# Mutating a minibinder against a bacterial VRR-NUC domain-containing protein

The target was a bacterial VRR-NUC domain-containing protein, possibly a single domain of it.

Target sequence: MPRNMPPTDGYPSEHLEQVQLVAMVEAAYPREAAMLFAIPNGGDRNVLVAVKLKKEGVRRGVPDMFLALPRGGWHGLFIEMKRRRGGVVSREQKEYIAALNAAGYRACVCRGCDEAFEAIRNYLK

Starting binder sequence: MSPEMRALLREIRGYIGRLRAITGDEEKVLRKVLELIMAMEEYRNDPEFRRAAREILVEEFRDHPDVLRKHGVL

The predicted pose of the binder on its target:
């Protein structure tokens, strides 16, 4: 089942949350938005595609999005996007987020586009 | 209609509100909402969903009929 299909619990998919976030950032921060981009990090693919991407450096647990702008001594902001309700943060995701924060990046889990937009707004202050 | 469709229609209204908190440009808001609807790939061509979504857009943008017409909602 594609990840962009609406779940049965009545909350938007992770995909729809990400689409909304990108549009909100483009509207609020048109110059900075060019530095916000999605990172391939696995997902449901056939085995041959998954092997190819892993060989190309795709890593489990890497957050979904990166804002490539340094601010306040931090080297950028990583966002792990989750649905507003539900959505599981895996052990790999938790470990990677911790490593990024230790390495001088801001990295966080955001549940829904509102949380993620506030994280970006606060980061860009 | 299905609970999934109701949730997506509710999300359209919420999204309009989010964008209005960021920009006063109503045409920009409508354009981004239409893009969001197109991202709802399973439902964007469903006649029931299209009618309900159109009703939301007509209501939300009722003070801007020229904008609705320009973008094919009216």
């Amino acid at each position: 089942m594609p990840r962009n299909m609406p779940p049965t619990d009545g909350y938007p998919s992770e995909h729809l949350e990400q689409v909304q976030l990108v549009a909100m950032v483009e509207a609020a921060y048109p110059r900075e938005a060019a530095m916000l981009f999605a990172i391939p990090n696995g997902g449901d693919r056939n085995v041959l595609v998954a092997v190819k991407l892993k060989k190309e450096g795709v890593r489990r647990g890497v957050p979904d999005m990166f804002l490539a702008l340094p601010r306040g001594g931090w080297h950028g902001l990583f966002i792990e996007m989750k649905r507003r309700r539900g959505g599981v943060v895996s052990r790999e995701q938790k470990e990677y987020i911790a490593a990024l924060n230790a390495a001088g990046y801001r990295a966080c889990v955001c549940r829904g586009c509102d949380e993620a937009f506030e994280a970006i707004r606060n980061y860009l202050k | 209609m299905s609970p999934e469709m109701r949730a997506l229609l509710r999300e359209i209204r919420g999204y309009i509100g989010r964008l209005r908190a960021i920009t006063g440009d109503e045409e920009k808001v409508l354009r981004k909402v239409l893009e969001l609807i197109m991202a709802m790939e399973e439902y964007r061509n469903d006649p029931e969903f299209r009618r309900a979504a159109r009703e939301i857009l007509v209501e939300e943008f009722r003070d801007h009929p020229d904008v609705l017409r320009k973008h094919g909602v009216l």

All structures and effects described here were predicted, and none came from measurement.

## Design 1: leucine 19 to tyrosine

Mutating binder leucine 19 to tyrosine was predicted to be strongly deleterious. Leu19, in helix 1, had rested against target Met24, whereas the mutant could not be placed reliably on the target. A rigid aromatic ring may have been too bulky for this spot.

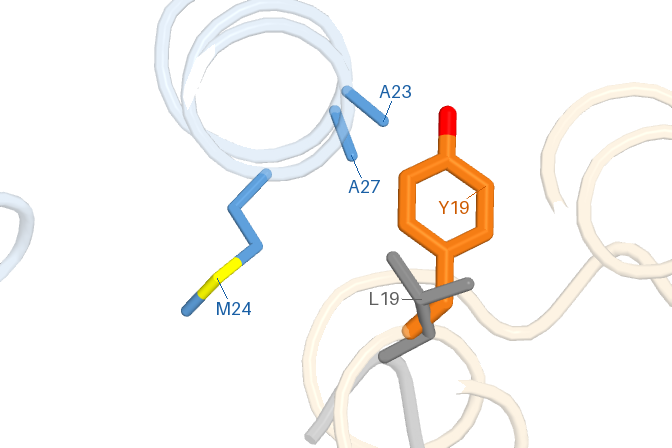
Leucine 19 to tyrosine, with the old side chain in gray, the new one in orange, and target Ala23, Met24 and Ala27 in blue. Each close-up shows one of several predicted models, with close polar atoms joined by dashes; the text counts only contacts that most of the models share.

## Design 2: arginine 18 to tyrosine

Changing binder arginine 18 to tyrosine was expected to reduce affinity sharply. Despite lying near the target's positive Arg84, Arg18 had formed a salt bridge with target Asp114, hydrogen-bonded to Gln20 and lain against Met24 and Cys113. Uncharged tyrosine cannot form that salt bridge, which may explain why no dependable binding mode emerged.

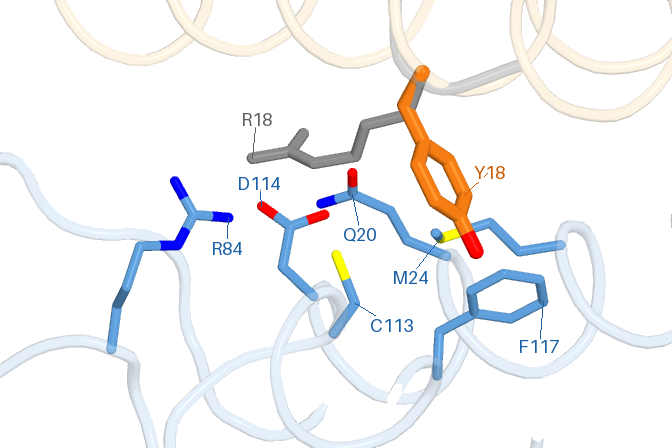
Arginine 18 to tyrosine, overlaid on the parent's pose beside target Gln20, Met24 and Asp114.

## Design 3: arginine 18 to leucine, glutamate 41 to asparagine

Together, arginine 18 to leucine and glutamate 41 to asparagine were computed to be highly unfavorable, leaving the binder's position uncertain. Leucine offered none of arginine's polar bonding, while binder Glu41 had only grazed target Asn4. Position 18 was thus the likelier cause, though the mutations were not separated.

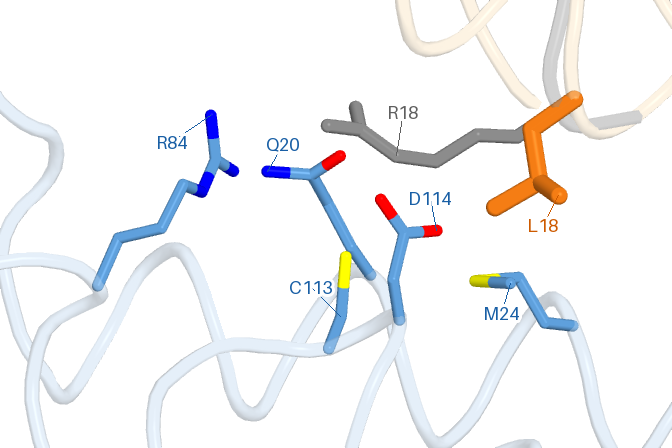
Arginine 18 to leucine, superimposed on the parent's pose near target Gln20, Cys113 and Asp114.

## Design 4: arginine 18 to histidine

The binder mutation arginine 18 to histidine was predicted to destabilize the complex severely, and it gave no trustworthy arrangement. Shorter and mostly neutral, histidine probably could not link target Gln20 and Asp114 as arginine had.

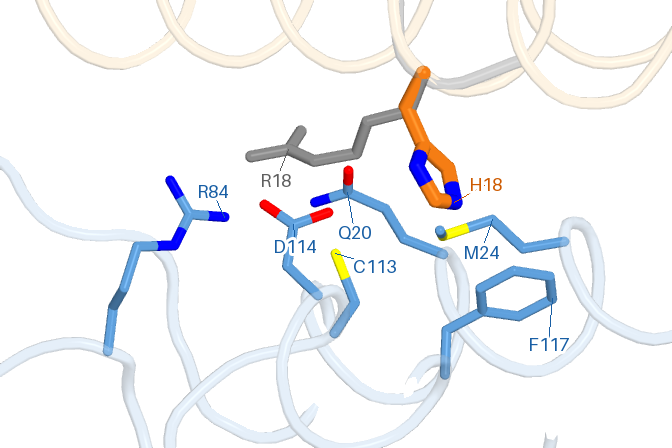
Arginine 18 to histidine, placed in the parent's pose with target Gln20, Arg84 and Asp114.

## Design 5: isoleucine 22 to tyrosine, leucine 36 to asparagine

Pairing isoleucine 22 to tyrosine with leucine 36 to asparagine was expected to reduce affinity greatly. Binder Ile22 had occupied a hydrophobic patch of target Met24, Ala27, Ala28 and Phe117, and binder Leu36 had covered target Val19 and Gln20. The mutant had no clear placement. Crowding of the patch, a polar amide facing Val19, or both could have been responsible.

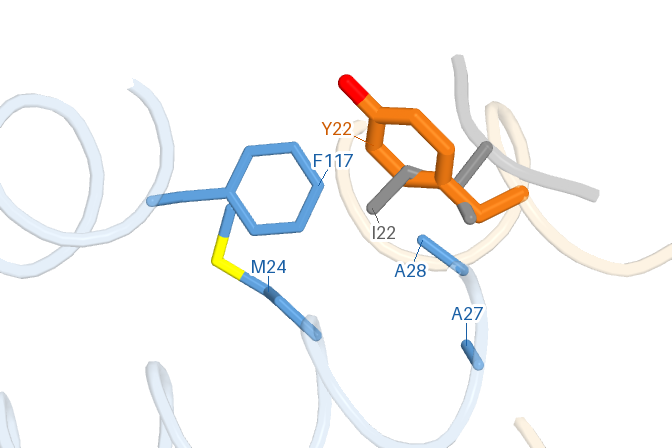
Isoleucine 22 to tyrosine, with target Met24, Ala27, Ala28 and Phe117.

## Design 6: leucine 19 to methionine

Mutating binder leucine 19 to methionine was predicted to be beneficial. Both side chains touched target Met24, so the contacts alone did not explain the gain. Flexible methionine may have adapted to a space that tyrosine could not fit. This design became the parent.

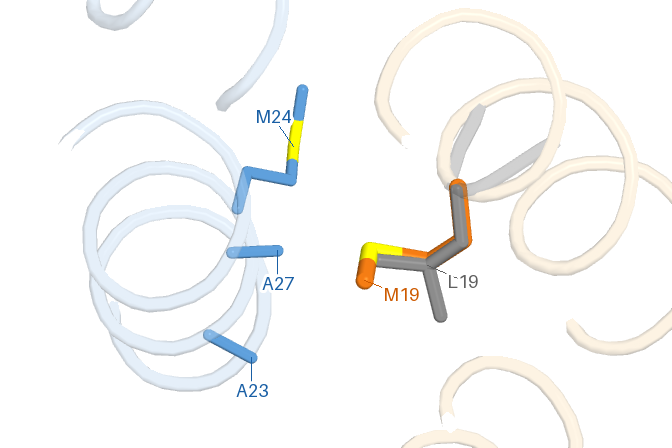
Leucine 19 to methionine, beside target Ala23, Met24 and Ala27.

## Design 7: glutamate 11 to tyrosine, alanine 39 to isoleucine

The combination of glutamate 11 to tyrosine and alanine 39 to isoleucine was computed to be very unfavorable. Binder Glu11 had contacted target Pro12, hydrogen-bonded to Gln20 and formed a salt bridge with Arg84, while binder Ala39 had touched target Val19. No reliable complex was obtained, perhaps because of the lost charge or the added bulk at either site.

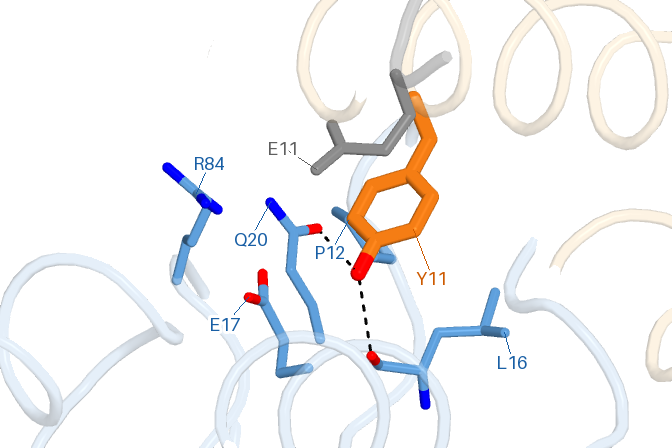
Glutamate 11 to tyrosine, with target Pro12, Gln20 and Arg84.

## Design 8: glutamate 11 to histidine, alanine 39 to asparagine

Changing glutamate 11 to histidine and alanine 39 to asparagine was predicted to be strongly deleterious. Binder His11 kept the contact with target Pro12 and the hydrogen bond to Gln20, but lacked the Arg84 salt bridge. Binder Asn39 made no lasting contact, and binder Arg18 lost target Cys113. New contacts of binder Glu4 and Met19 with target Thr8 and Ala23, respectively, did not compensate. The result suggested that Glu11's charge mattered, although Asn39 may have shared the blame.

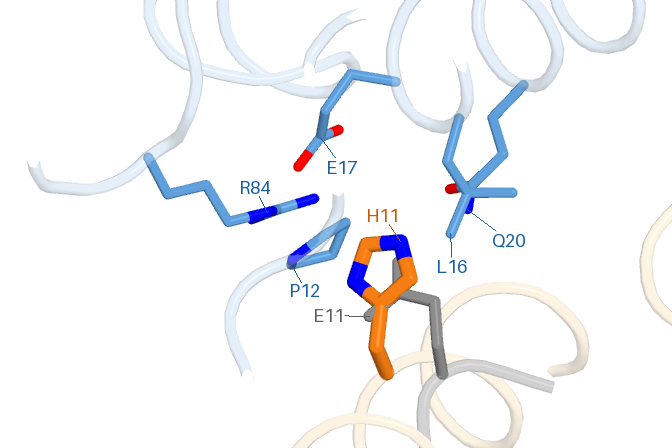
Glutamate 11 to histidine, near target Pro12, Glu17, Gln20 and Arg84.

## Design 9: arginine 18 to glutamine, isoleucine 22 to methionine

Arginine 18 to glutamine with isoleucine 22 to methionine was predicted to destabilize the complex greatly, and the binder's placement became unreliable. Glutamine can hydrogen-bond but has no charge to pair with target Asp114. That loss plausibly sufficed, leaving methionine's own effect unknown.

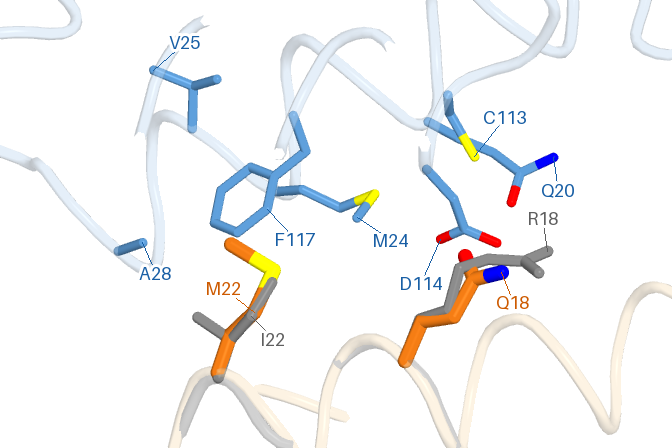
Arginine 18 to glutamine and isoleucine 22 to methionine, overlaid on the parent's pose with target Gln20, Met24, Asp114 and Phe117.

## Design 10: tyrosine 15 to leucine

Changing binder tyrosine 15 to leucine was expected to enhance affinity greatly. Leucine lay against target Gln20, as tyrosine had, but contacts shifted elsewhere. Binder Glu4, Ala7 and Leu8 gained target Pro7, Met5 and Asn4, respectively, while binder Leu36 and Met40 lost their packing with target Leu16. The smaller side chain may have let helix 1 settle against the target's N-terminal loop. This design, carrying Leu15 and Met19, became the parent.

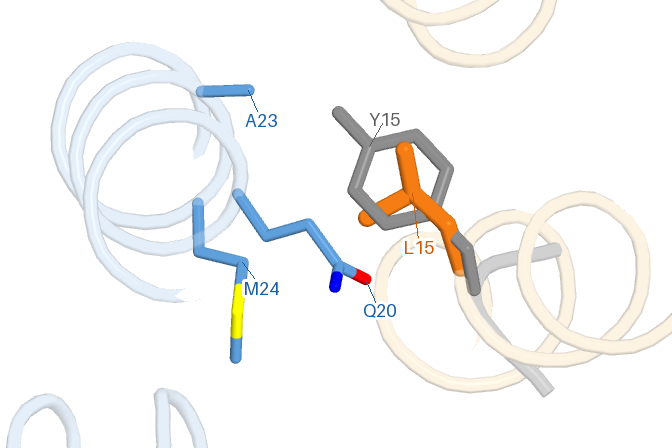
Tyrosine 15 to leucine, with target Gln20, Ala23 and Met24.

## Design 11: methionine 40 to isoleucine, glutamate 41 to proline

Methionine 40 to isoleucine and glutamate 41 to proline were jointly computed to be highly unfavorable. Binder Met40 had only brushed target Asn4 and Leu16, and binder Glu41 target Met1. Neither replacement held a contact, and helix 1 lost its recently gained contacts with the target loop. Branched isoleucine and rigid proline both restrict the backbone, so either may have distorted the entry to binder helix 3.

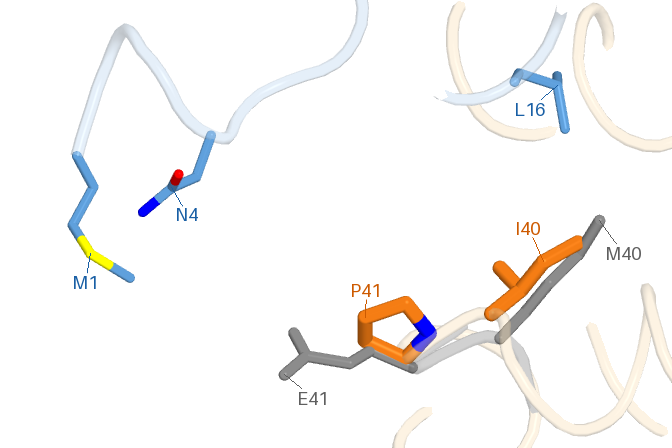
Methionine 40 to isoleucine and glutamate 41 to proline, near target Met1, Asn4 and Leu16.

## Design 12: arginine 18 to glutamine, isoleucine 22 to phenylalanine

Combining arginine 18 to glutamine with isoleucine 22 to phenylalanine was expected to reduce affinity sharply. No credible binding mode remained. The binder again lacked a positive partner for target Asp114, and the ring may also have crowded the patch around target Phe117.

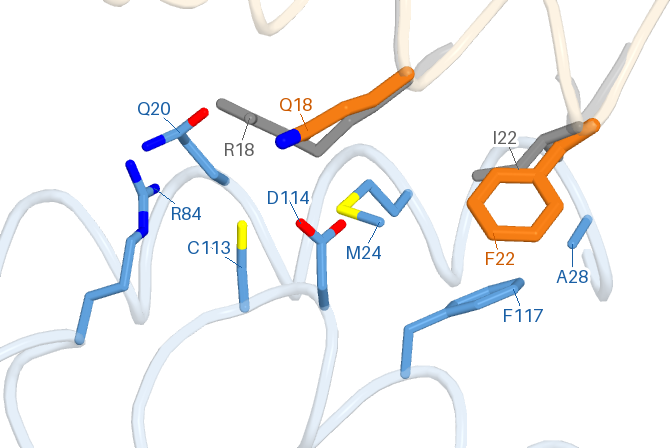
Arginine 18 to glutamine and isoleucine 22 to phenylalanine, set in the parent's pose beside target Met24, Asp114 and Phe117.

## Design 13: lysine 28 to phenylalanine, lysine 32 to tyrosine

In binder helix 2, lysine 28 to phenylalanine plus lysine 32 to tyrosine was predicted to be severely deleterious. Lys28 had hydrogen-bonded to the backbone of target Ala27, and Lys32 had formed a salt bridge with target Glu26. The mutant's position was unresolved, probably because the aromatic replacements could not reproduce one or both interactions.

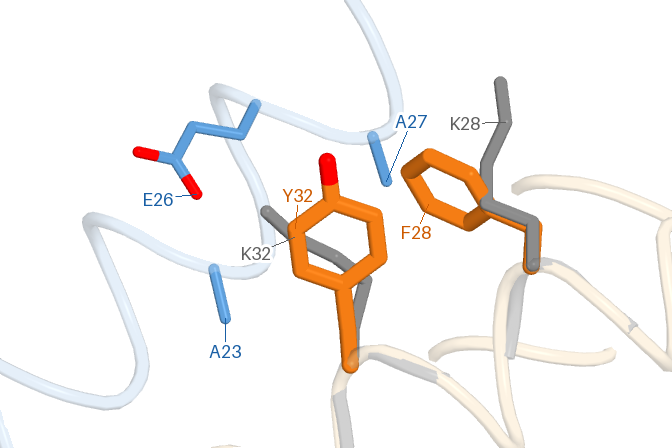
Lysine 28 to phenylalanine and lysine 32 to tyrosine, superimposed on the parent's pose with target Ala23, Glu26 and Ala27.

## Design 14: methionine 19 to leucine, isoleucine 22 to valine

Returning methionine 19 to leucine while changing isoleucine 22 to valine was predicted to stabilize the complex. Binder Leu19 kept target Ala23 and Met24 but lost Ala27, and binder Val22 kept only target Ala28 and Phe117. Binder Leu36 also lost target Gln20, so the contacts offered no obvious explanation. Smaller valine may have fitted more comfortably, but it was never tested alone. This design became the parent.

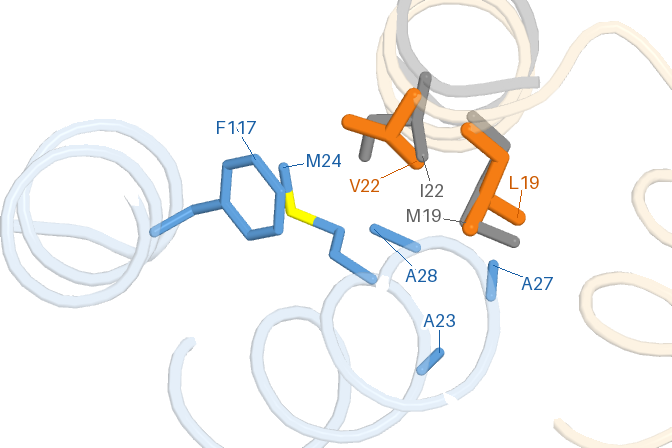
Methionine 19 to leucine and isoleucine 22 to valine, with target Ala23, Met24, Ala28 and Phe117.

## Design 15: leucine 15 to glycine

Mutating binder leucine 15 to glycine was computed to be very unfavorable. Glycine scarcely reached target Gln20, where leucine had packed, and binder Ala7 and Glu11 lost target Met5. Binder Thr23 and Lys32 gained target Ala27 and Ala23, respectively. Although Glu11 no longer sat near the like-charged target Glu17, binder Glu35 approached target Glu26. Glycine probably left a gap and may have loosened helix 1.

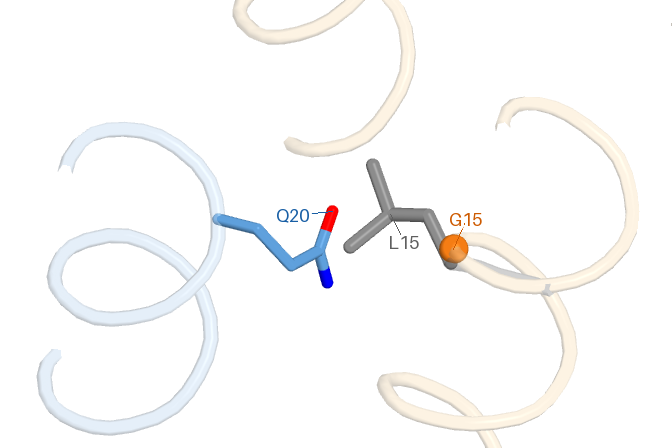
Leucine 15 to glycine, beside target Gln20.

## Design 16: glutamate 4 to isoleucine

The binder mutation glutamate 4 to isoleucine was predicted to be strongly deleterious, with no dependable placement on the target. Glu4 had simply rested against target Pro7, which did not account for so large an effect. Glutamate often stabilizes the start of a helix, and that role may have been lost.

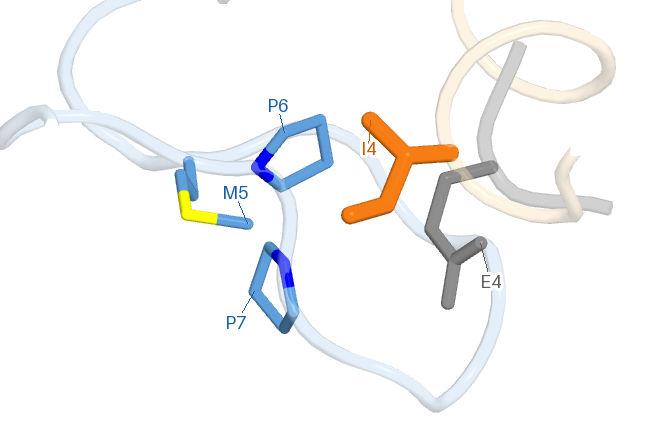
Glutamate 4 to isoleucine, near target Met5, Pro6 and Pro7.

## The resulting binder

Design 14 was the best overall and was predicted to be far more favorable than the start. It differed by tyrosine 15 to leucine and isoleucine 22 to valine, position 19 having reverted to leucine.

Final binder sequence: MSPEMRALLREIRGLIGRLRAVTGDEEKVLRKVLELIMAMEEYRNDPEFRRAAREILVEEFRDHPDVLRKHGVL

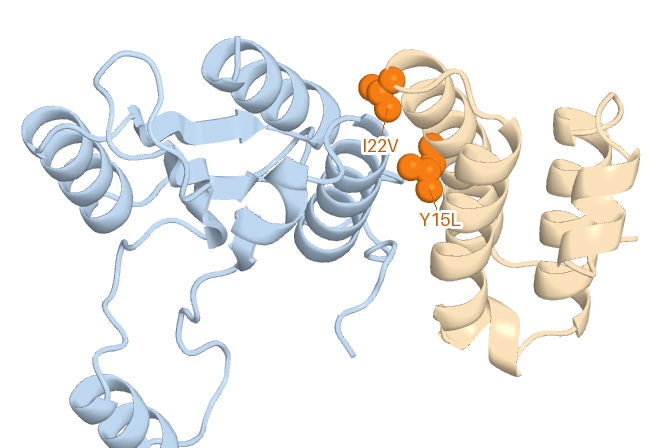
The whole final complex, with the target in pale blue, the binder in pale orange, and binder Leu15 and Val22 as orange spheres.

## What the predictions favored

Binder helix 1 carried most of the interface. The predictions favored Arg18 opposite target Asp114 and Glu11 opposite target Arg84, both hydrogen-bonded to target Gln20. The case for Arg18 was firmer, since it was also mutated alone. Nearby, they favored aliphatic binder side chains: leucine at 15 against target Gln20, leucine or methionine at 19 against Met24, and valine at 22, alongside Leu19, against target Ala28 and Phe117.

At the edges, the best model kept binder Glu4, Ala7 and Leu8 along the target's N-terminal loop, with binder Lys28, Lys32 and Leu36 meeting target Ala27, Glu26 and Val19, respectively.

The predictions argued against replacing binder Arg18, and against tyrosine at 19, glycine at 15 and isoleucine at 4. Less certainly, because the mutations came in pairs, they disfavored losing Glu11's charge, aromatic rings at 22, 28 and 32, asparagine at 36 or 39, and isoleucine at 40 with proline at 41.